The target is ATP synthase subunit delta from a Marinimicrobia bacterium.

Target sequence: MQSNYKYAKTLFDLSKQTNSVNKIKNELKAVAYLYNKVSAFRLVLITKRINAENKSNIICNALNKFEPLIVEFVLILIKNNQTNNLLDIIMRFNNMCSADSNMNKISVTTASKLNDSQLDNIANIIYSKIGFKPEIDQFTDSELIGGIKLRIGNKIFDNSVSYQINQLKKTLHNM

Starting minibinder: RRRRREELLKKLEELLKAMVTKFKRPMDAGGDEESWDEIVEEYDEELQEKLEEVFEIIEEEEEEE

Predicted complex (target, then binder):
């Protein structure tokens, strides 16, 4: 649903703006657990037999130790009658977190296996660029003509000889 | 009655608050669902009973109208 995406995206962007993504993610895990495992919590949120004012009072009080952003988010869902979509919205938020945090996981593909010293050098270079230690998964692909292919999240950085040859061709063409 | 419904809703709210407040410590420590399962087991029966009482009073009010 496009609206579920918009709720999740708004929450994610605000979490990033306030540097609270990890805390929001952890607290949403608790909210999802409550929704799944505690029928009283779920039914308060989704029943039509309790009006929005009473739902809001219950939620605001029950979640008073949670980040205010989460409380306001749930209150907005109550107001807009979107609480039945809560799990999907949280799932979409988590997907956005995973795409963002996959910057910690790096796939390194080379034509031949790298030794530990070479891997450490790559990790240090990446650390100097992004400010945290990566988890490196090494792969080999004999079809590479040399160089290194890096995958960080959804982005692929290809420094293979094939890529370099194509860039050289473009540079000479423009001369 | 409406006053009884409001009292039952308040009690439900207080039970949820008490239970959810206990989630805070495991949540701050990077807790998992096993820790939360133990907390929920403490409250689940009382929460369900109170929720059922709320719905029963609402149904009684709807039938009287």

All structures and binding effects described here are computed predictions, not measurements.

The first step is D28Y/F55A. The binder's Asp28 has no stable contact, while its Phe55, on the second helix, rests against target Leu43, Thr47 and Arg49. In silico, the pair should greatly lower affinity, so the starting design remains the parent, the design on which the next changes are made. Neither new residue holds a contact, and binder Met27 leaves target Phe66. Removing the large ring is the likelier cause, though the changes are not tested separately.

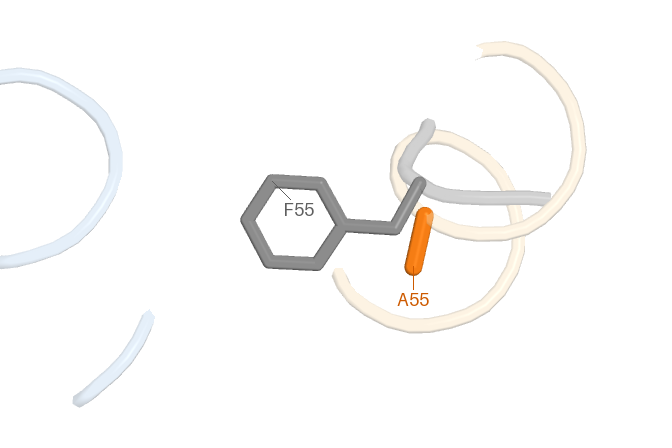
F55A, with the old binder overlaid on the new pose: old side chains are gray, new ones orange and target residues blue, though none is near enough to appear here. The close-ups each come from a single predicted structure, whose polar contacts are dashed; only those that persist from model to model count as bonds in the text.

Next comes D37M/E53D, both on the second helix. Binder Asp37 touches and hydrogen-bonds to target Tyr33, while binder Glu53 has no regular partner. Basically, the pair pushes predicted binding upward, and this variant becomes the parent. Met37 keeps only the backbone hydrogen bond, Asp53 stays uninvolved, and binder Val40 loses contact with target Tyr33. The contacts do not explain the gain.

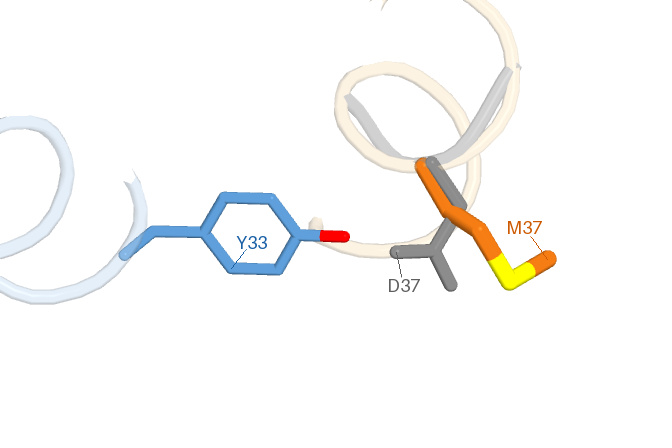
D37M beside target Tyr33.

F23Y/F55Q alters two binder rings: Phe23, on the first helix against target Tyr33 and Leu34, and Phe55, now against target Leu43 and Thr47. The modelled interaction suffers badly, and the parent stays. The variant cannot be placed reliably on the target. Both changes add polar groups to largely nonpolar contacts, where shedding water could be costly.

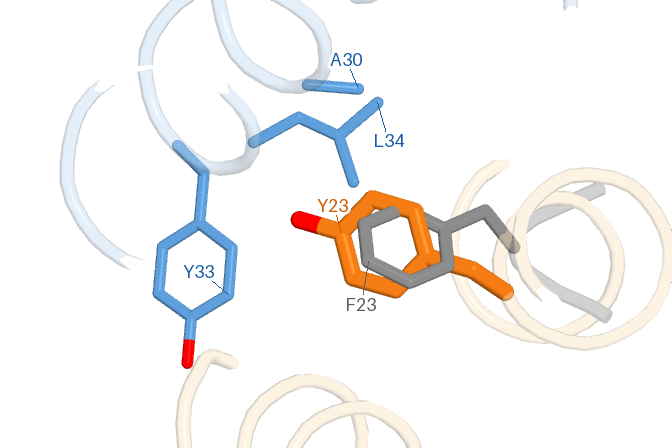
F23Y with target Ala30, Tyr33 and Leu34.

In M19V/M37Y, binder Met19 starts against target Val38, and binder Met37 has its backbone hydrogen bond to target Tyr33. Computed affinity falls steeply, so neither change is kept. No trustworthy binding arrangement emerges. Valine is shorter than methionine and less suited to a helix, while tyrosine may crowd its neighbours; either could be responsible.

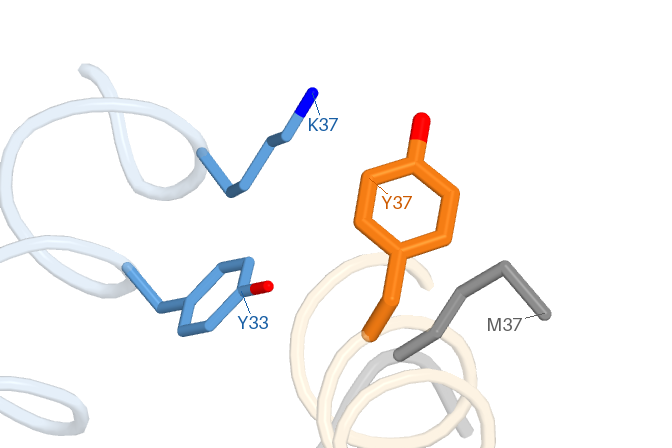
M37Y with target Tyr33 and Lys37.

G30D/E62W replaces Gly30, a binder loop residue with no lasting contact, and Glu62, whose side chain forms a salt bridge from the second helix to target Arg49. This pushes expected binding far downward, and the pair is dropped. The binder's position becomes uncertain. Tryptophan cannot make the salt bridge, and the loop may need backbone angles that glycine adopts most easily.

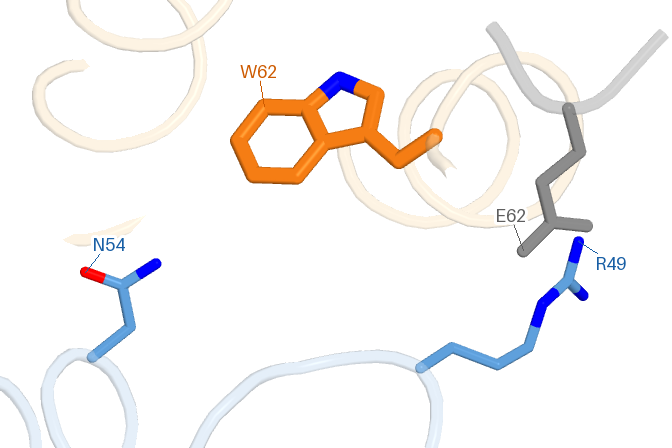
E62W with target Arg49 and Asn54, the variant overlaid on the earlier design's pose.

The next step is F55I/E59Y. Binder Phe55 lies on target Leu43 and Thr47, and binder Glu59 pairs its charge with target Arg49. The predicted interaction suffers, leaving the parent in place. Ile55 reaches only Leu43, and Tyr59 touches Arg49 without a salt bridge, while several contacts shift elsewhere. Reduced coverage and the lost charge pair could both contribute.

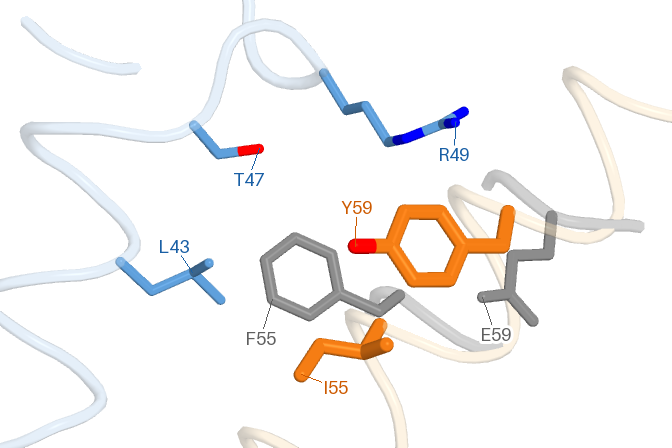
F55I/E59Y with target Leu43, Thr47 and Arg49.

F23N/E33I changes two binder residues that touch target Tyr33: Glu33, on the second helix, and Phe23, which also meets target Leu34. In silico, this should weaken binding severely, and it is not carried forward. There is no dependable model of the complex. Small, polar asparagine is probably a poor substitute for a packed ring, although E33I may share the blame.

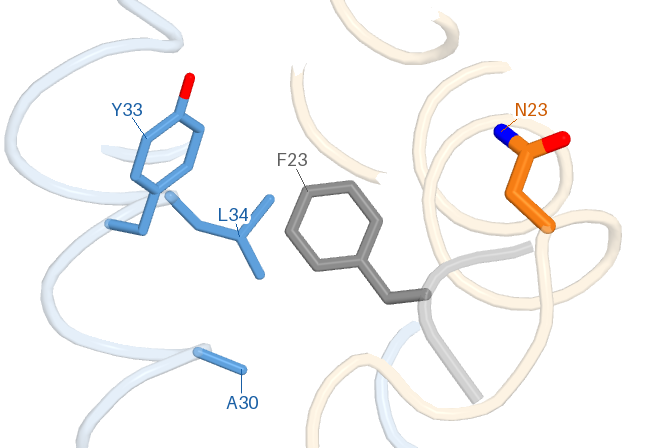
F23N with target Ala30, Tyr33 and Leu34, the variant overlaid on the earlier design's pose.

K17A/M27F lies on the first helix, where binder Lys17 touches target Asn61 and Ala62, and binder Met27 touches target Glu27 and Phe66. The pair moves predicted binding upward and joins the parent. Ala17 retains Asn61, while Phe27 settles against target Asn26, Lys29 and Ala30, taking over the last two from binder Trp36. Binder Leu16, Met19 and Thr21 gain target Ala62, Leu34 and Lys65 respectively, though binder Phe55 loses target Leu43. Together, the changes seem to seat the first helix more closely.

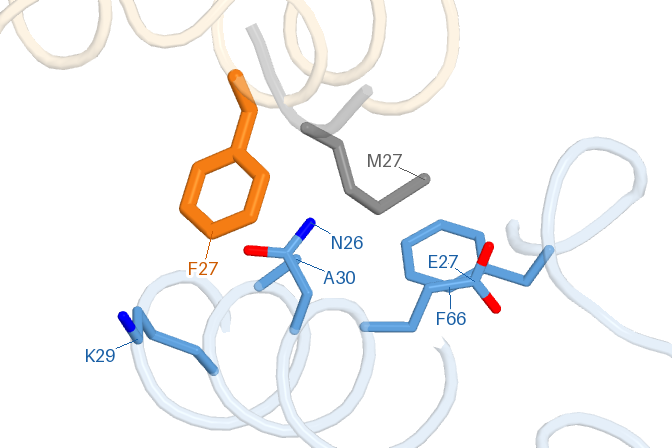
M27F with target Asn26, Glu27, Lys29, Ala30 and Phe66.

A17M/K24V/F27R revisits binder Ala17, on target Asn61, and binder Phe27, on target Asn26, Lys29 and Ala30. Between them, binder Lys24 touches the target's Phe66 and Glu27, forms a salt bridge with the latter and hydrogen-bonds to the backbone of target Lys65. The computed interaction suffers greatly, so the parent stands. Met17 adds target Ala62, but Val24 keeps only Phe66, and Arg27 finds no stable partner. Losing both the lysine's polar bonds and the ring's packing plausibly outweighs that addition.

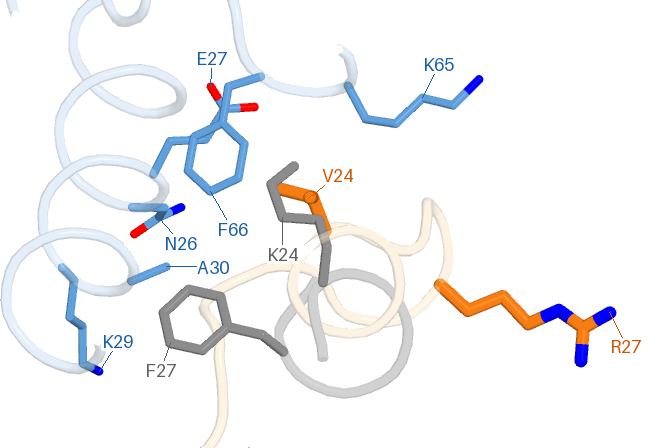
K24V/F27R with target Asn26, Glu27, Lys29, Ala30, Lys65 and Phe66.

L16F/K24V replaces the same salt-bridging lysine along with binder Leu16, which sits against target Phe41 and Ala62. Affinity should drop sharply, by prediction, and the variant is set aside. Phe16 spreads over target Ala40, Phe41, Val44 and Ile58, but the first helix loses packing against target Asn61 and Lys65, and Val24 again keeps only target Phe66. The ring may wedge the helix outward, or losing the lysine may be enough. A side chain can touch more of the target without the design improving.

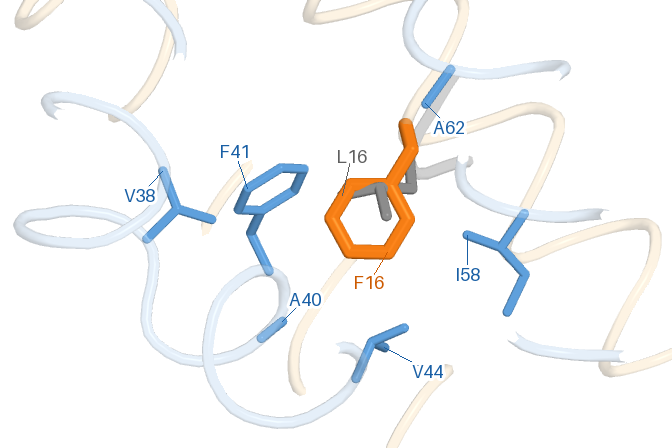
L16F with target Val38, Ala40, Phe41, Val44, Ile58 and Ala62.

In A17M/V20Y/D44S, binder Ala17 starts on target Asn61, binder Val20 nestles among target Leu34, Ala62 and Phe66, and binder Asp44 just grazes target Ser39. The changes drive modelled binding far downward and are discarded. No convincing placement is found. Tyrosine is probably too large for the valine's niche, though its effect is not isolated.

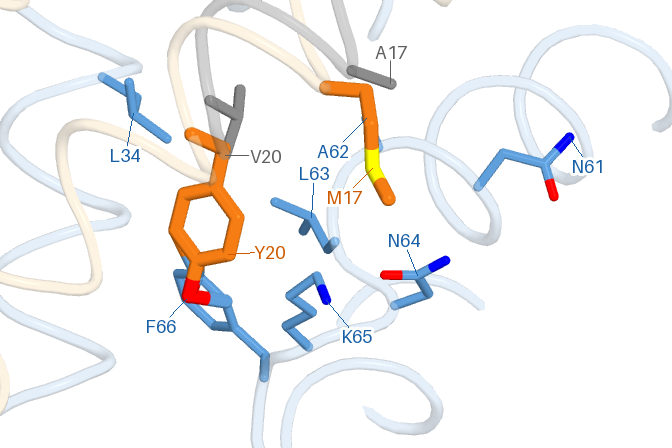
V20Y/A17M with target Leu34, Asn61, Ala62, Leu63, Asn64, Lys65 and Phe66.

F27Y/F55L follows. Binder Phe27 contacts target Asn26, Lys29 and Ala30, and binder Phe55 now contacts target Thr47, Arg49 and Ile50. The predicted interaction is essentially unaffected, and the parent is retained. Tyr27 loses Lys29 but hydrogen-bonds to Asn26 and to the backbones of Asn26 and Ala30; Leu55 keeps Arg49 and Ile50. Both changes may be tolerated because they preserve much of the packing, or their effects may cancel.

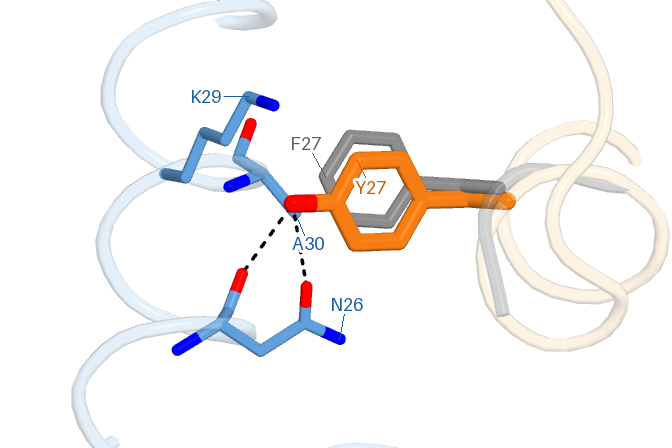
F27Y with target Asn26, Lys29 and Ala30.

R1S/E13S/V40I spans both helices and the binder's tip, where Arg1 has no persistent contact. Binder Glu13 touches target Ile58 and Asn61, hydrogen-bonding to the latter, and binder Val40 touches target Val38. In silico, the set should raise affinity, and it gives the new parent. Ser1 stays free, Ser13 keeps Ile58 and adds a backbone hydrogen bond to Asn61, and Ile40 reaches target Tyr33 as well as Val38. That tyrosine also gains packing from binder Met37 and a hydrogen bond from binder Glu33. Binder Asp28 now bonds to target Asn26, though binder Lys24 and Phe27 each lose a contact. A snugger fit around target Tyr33 and Asn61 is a reasonable explanation, with no single change taking the credit.

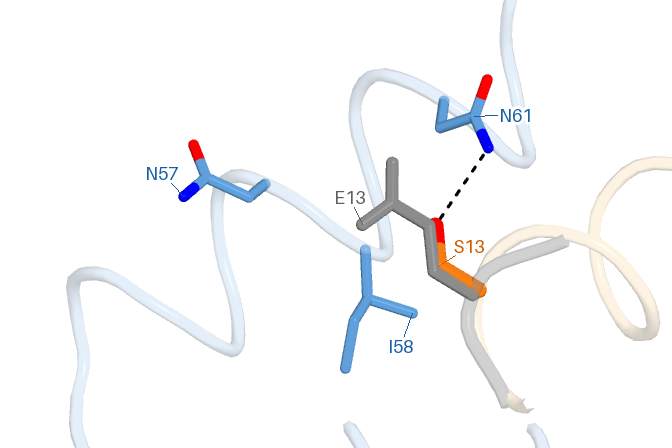
E13S with target Asn57, Ile58 and Asn61.

L47F/L51F/E62V runs along the second helix. Binder Leu47 and Leu51 share target Ala40, Leu51 also meets target Leu43, and binder Glu62 has no steady partner in this parent. The set pushes expected binding steeply downward and is not adopted. Phe47 still touches Ala40, but neither Phe51 nor Val62 engages the target, and binder Val54 and Phe55 lose target Ile50 and Thr47 respectively. The rings may fit poorly enough to shift the helix.

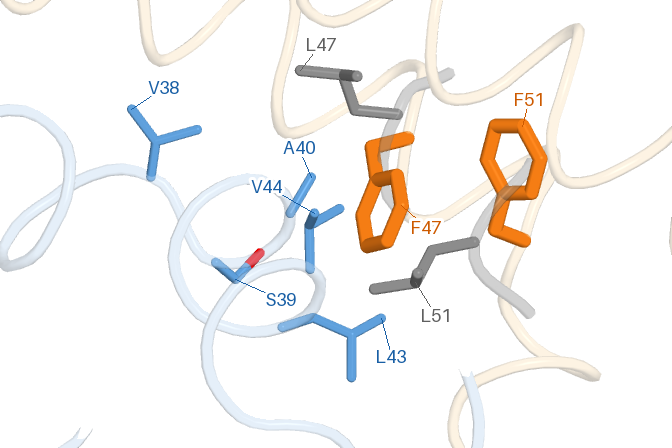
L47F/L51F with target Val38, Ser39, Ala40, Leu43 and Val44.

In I39V/Q48D/F55L, binder Ile39 has no regular contact, binder Gln48 hydrogen-bonds to target Ser39, and binder Phe55 covers target Thr47, Arg49 and Ile50. The modelled interaction is about the same, so the parent carries on. Val39 remains uninvolved, Asp48 preserves the bond to Ser39, and Leu55 again holds Arg49 and Ile50. Binder Asp28 loses its bond to target Asn26, which suggests that bond is dispensable.

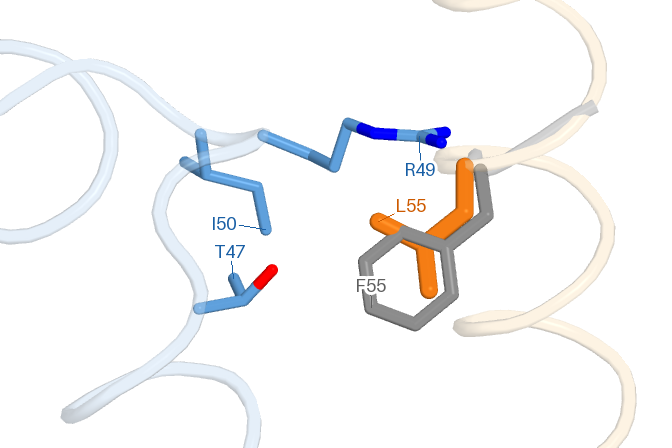
F55L with target Thr47, Arg49 and Ile50.

D28Q/E33Y replaces two binder acids: Asp28, hydrogen-bonded to target Asn26, and Glu33, which touches and hydrogen-bonds to target Tyr33. In silico, affinity should be much lower, and the parent is kept. Gln28 only brushes target Glu27. The new tyrosine meets target Tyr33 without a hydrogen bond, while binder Met37 loses target Tyr33 and Lys37. The added ring may disturb that cluster, and removing two negative charges near the target's lysines may also matter.

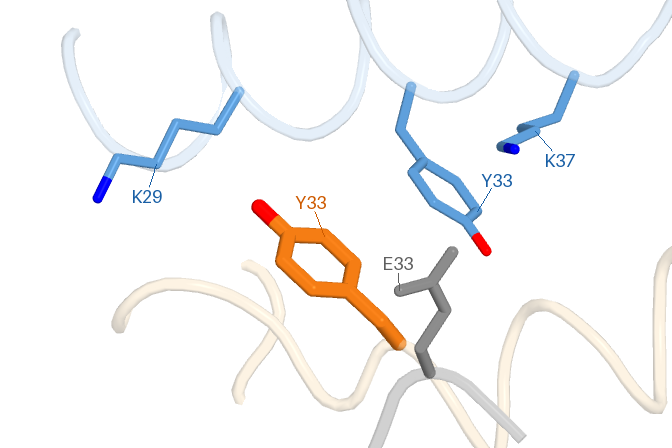
E33Y with target Lys29, Tyr33 and Lys37.

The best design overall therefore carries R1S/E13S/K17A/M27F/D37M/V40I/E53D. It is predicted to bind far better than the start, with a confidently modelled interface.

Final minibinder: SRRRREELLKKLSELLAAMVTKFKRPFDAGGDEESWMEIIEEYDEELQEKLEDVFEIIEEEEEEE

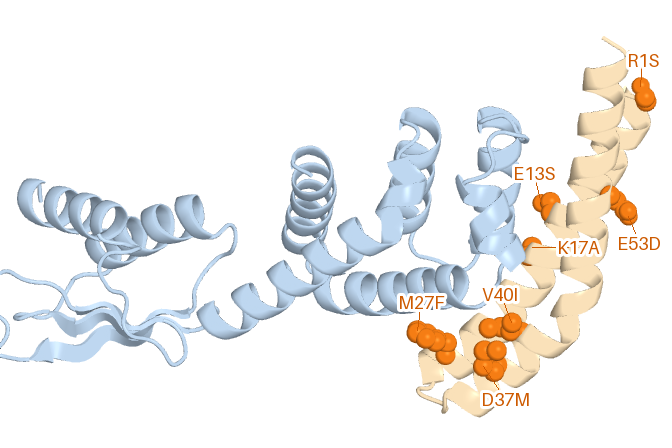
The final complex, with the target pale blue, the binder pale orange and side chains that differ from the start as orange spheres.

Because the changes come in groups, preferences at single positions are inferences. On the binder's first helix, the predictions favor a nonpolar face of well-matched sizes: Leu16, Met19 and a compact Val20 against target Leu34, Val38, Phe41, Ala62 and Phe66, then binder Phe23 and an aromatic residue at 27 around target Ala30. They also favor small residues at binder positions 13 and 17 beside target Asn61, and binder Lys24 paired with target Glu27.

On the second helix, they favor Glu33, Met37 and Ile40 around target Tyr33, leucines at 47 and 51 over target Ala40, a hydrogen-bond acceptor at 48 for target Ser39, and phenylalanine or leucine at 55 against target Arg49 and Ile50. The binder changes to avoid, on this computed evidence, are new rings at 16, 20, 33, 37 or the 47 and 51 pair, polar residues at 23, arginine at 27, small or polar residues at 55, and removal of Lys24 or the glutamates near target Arg49.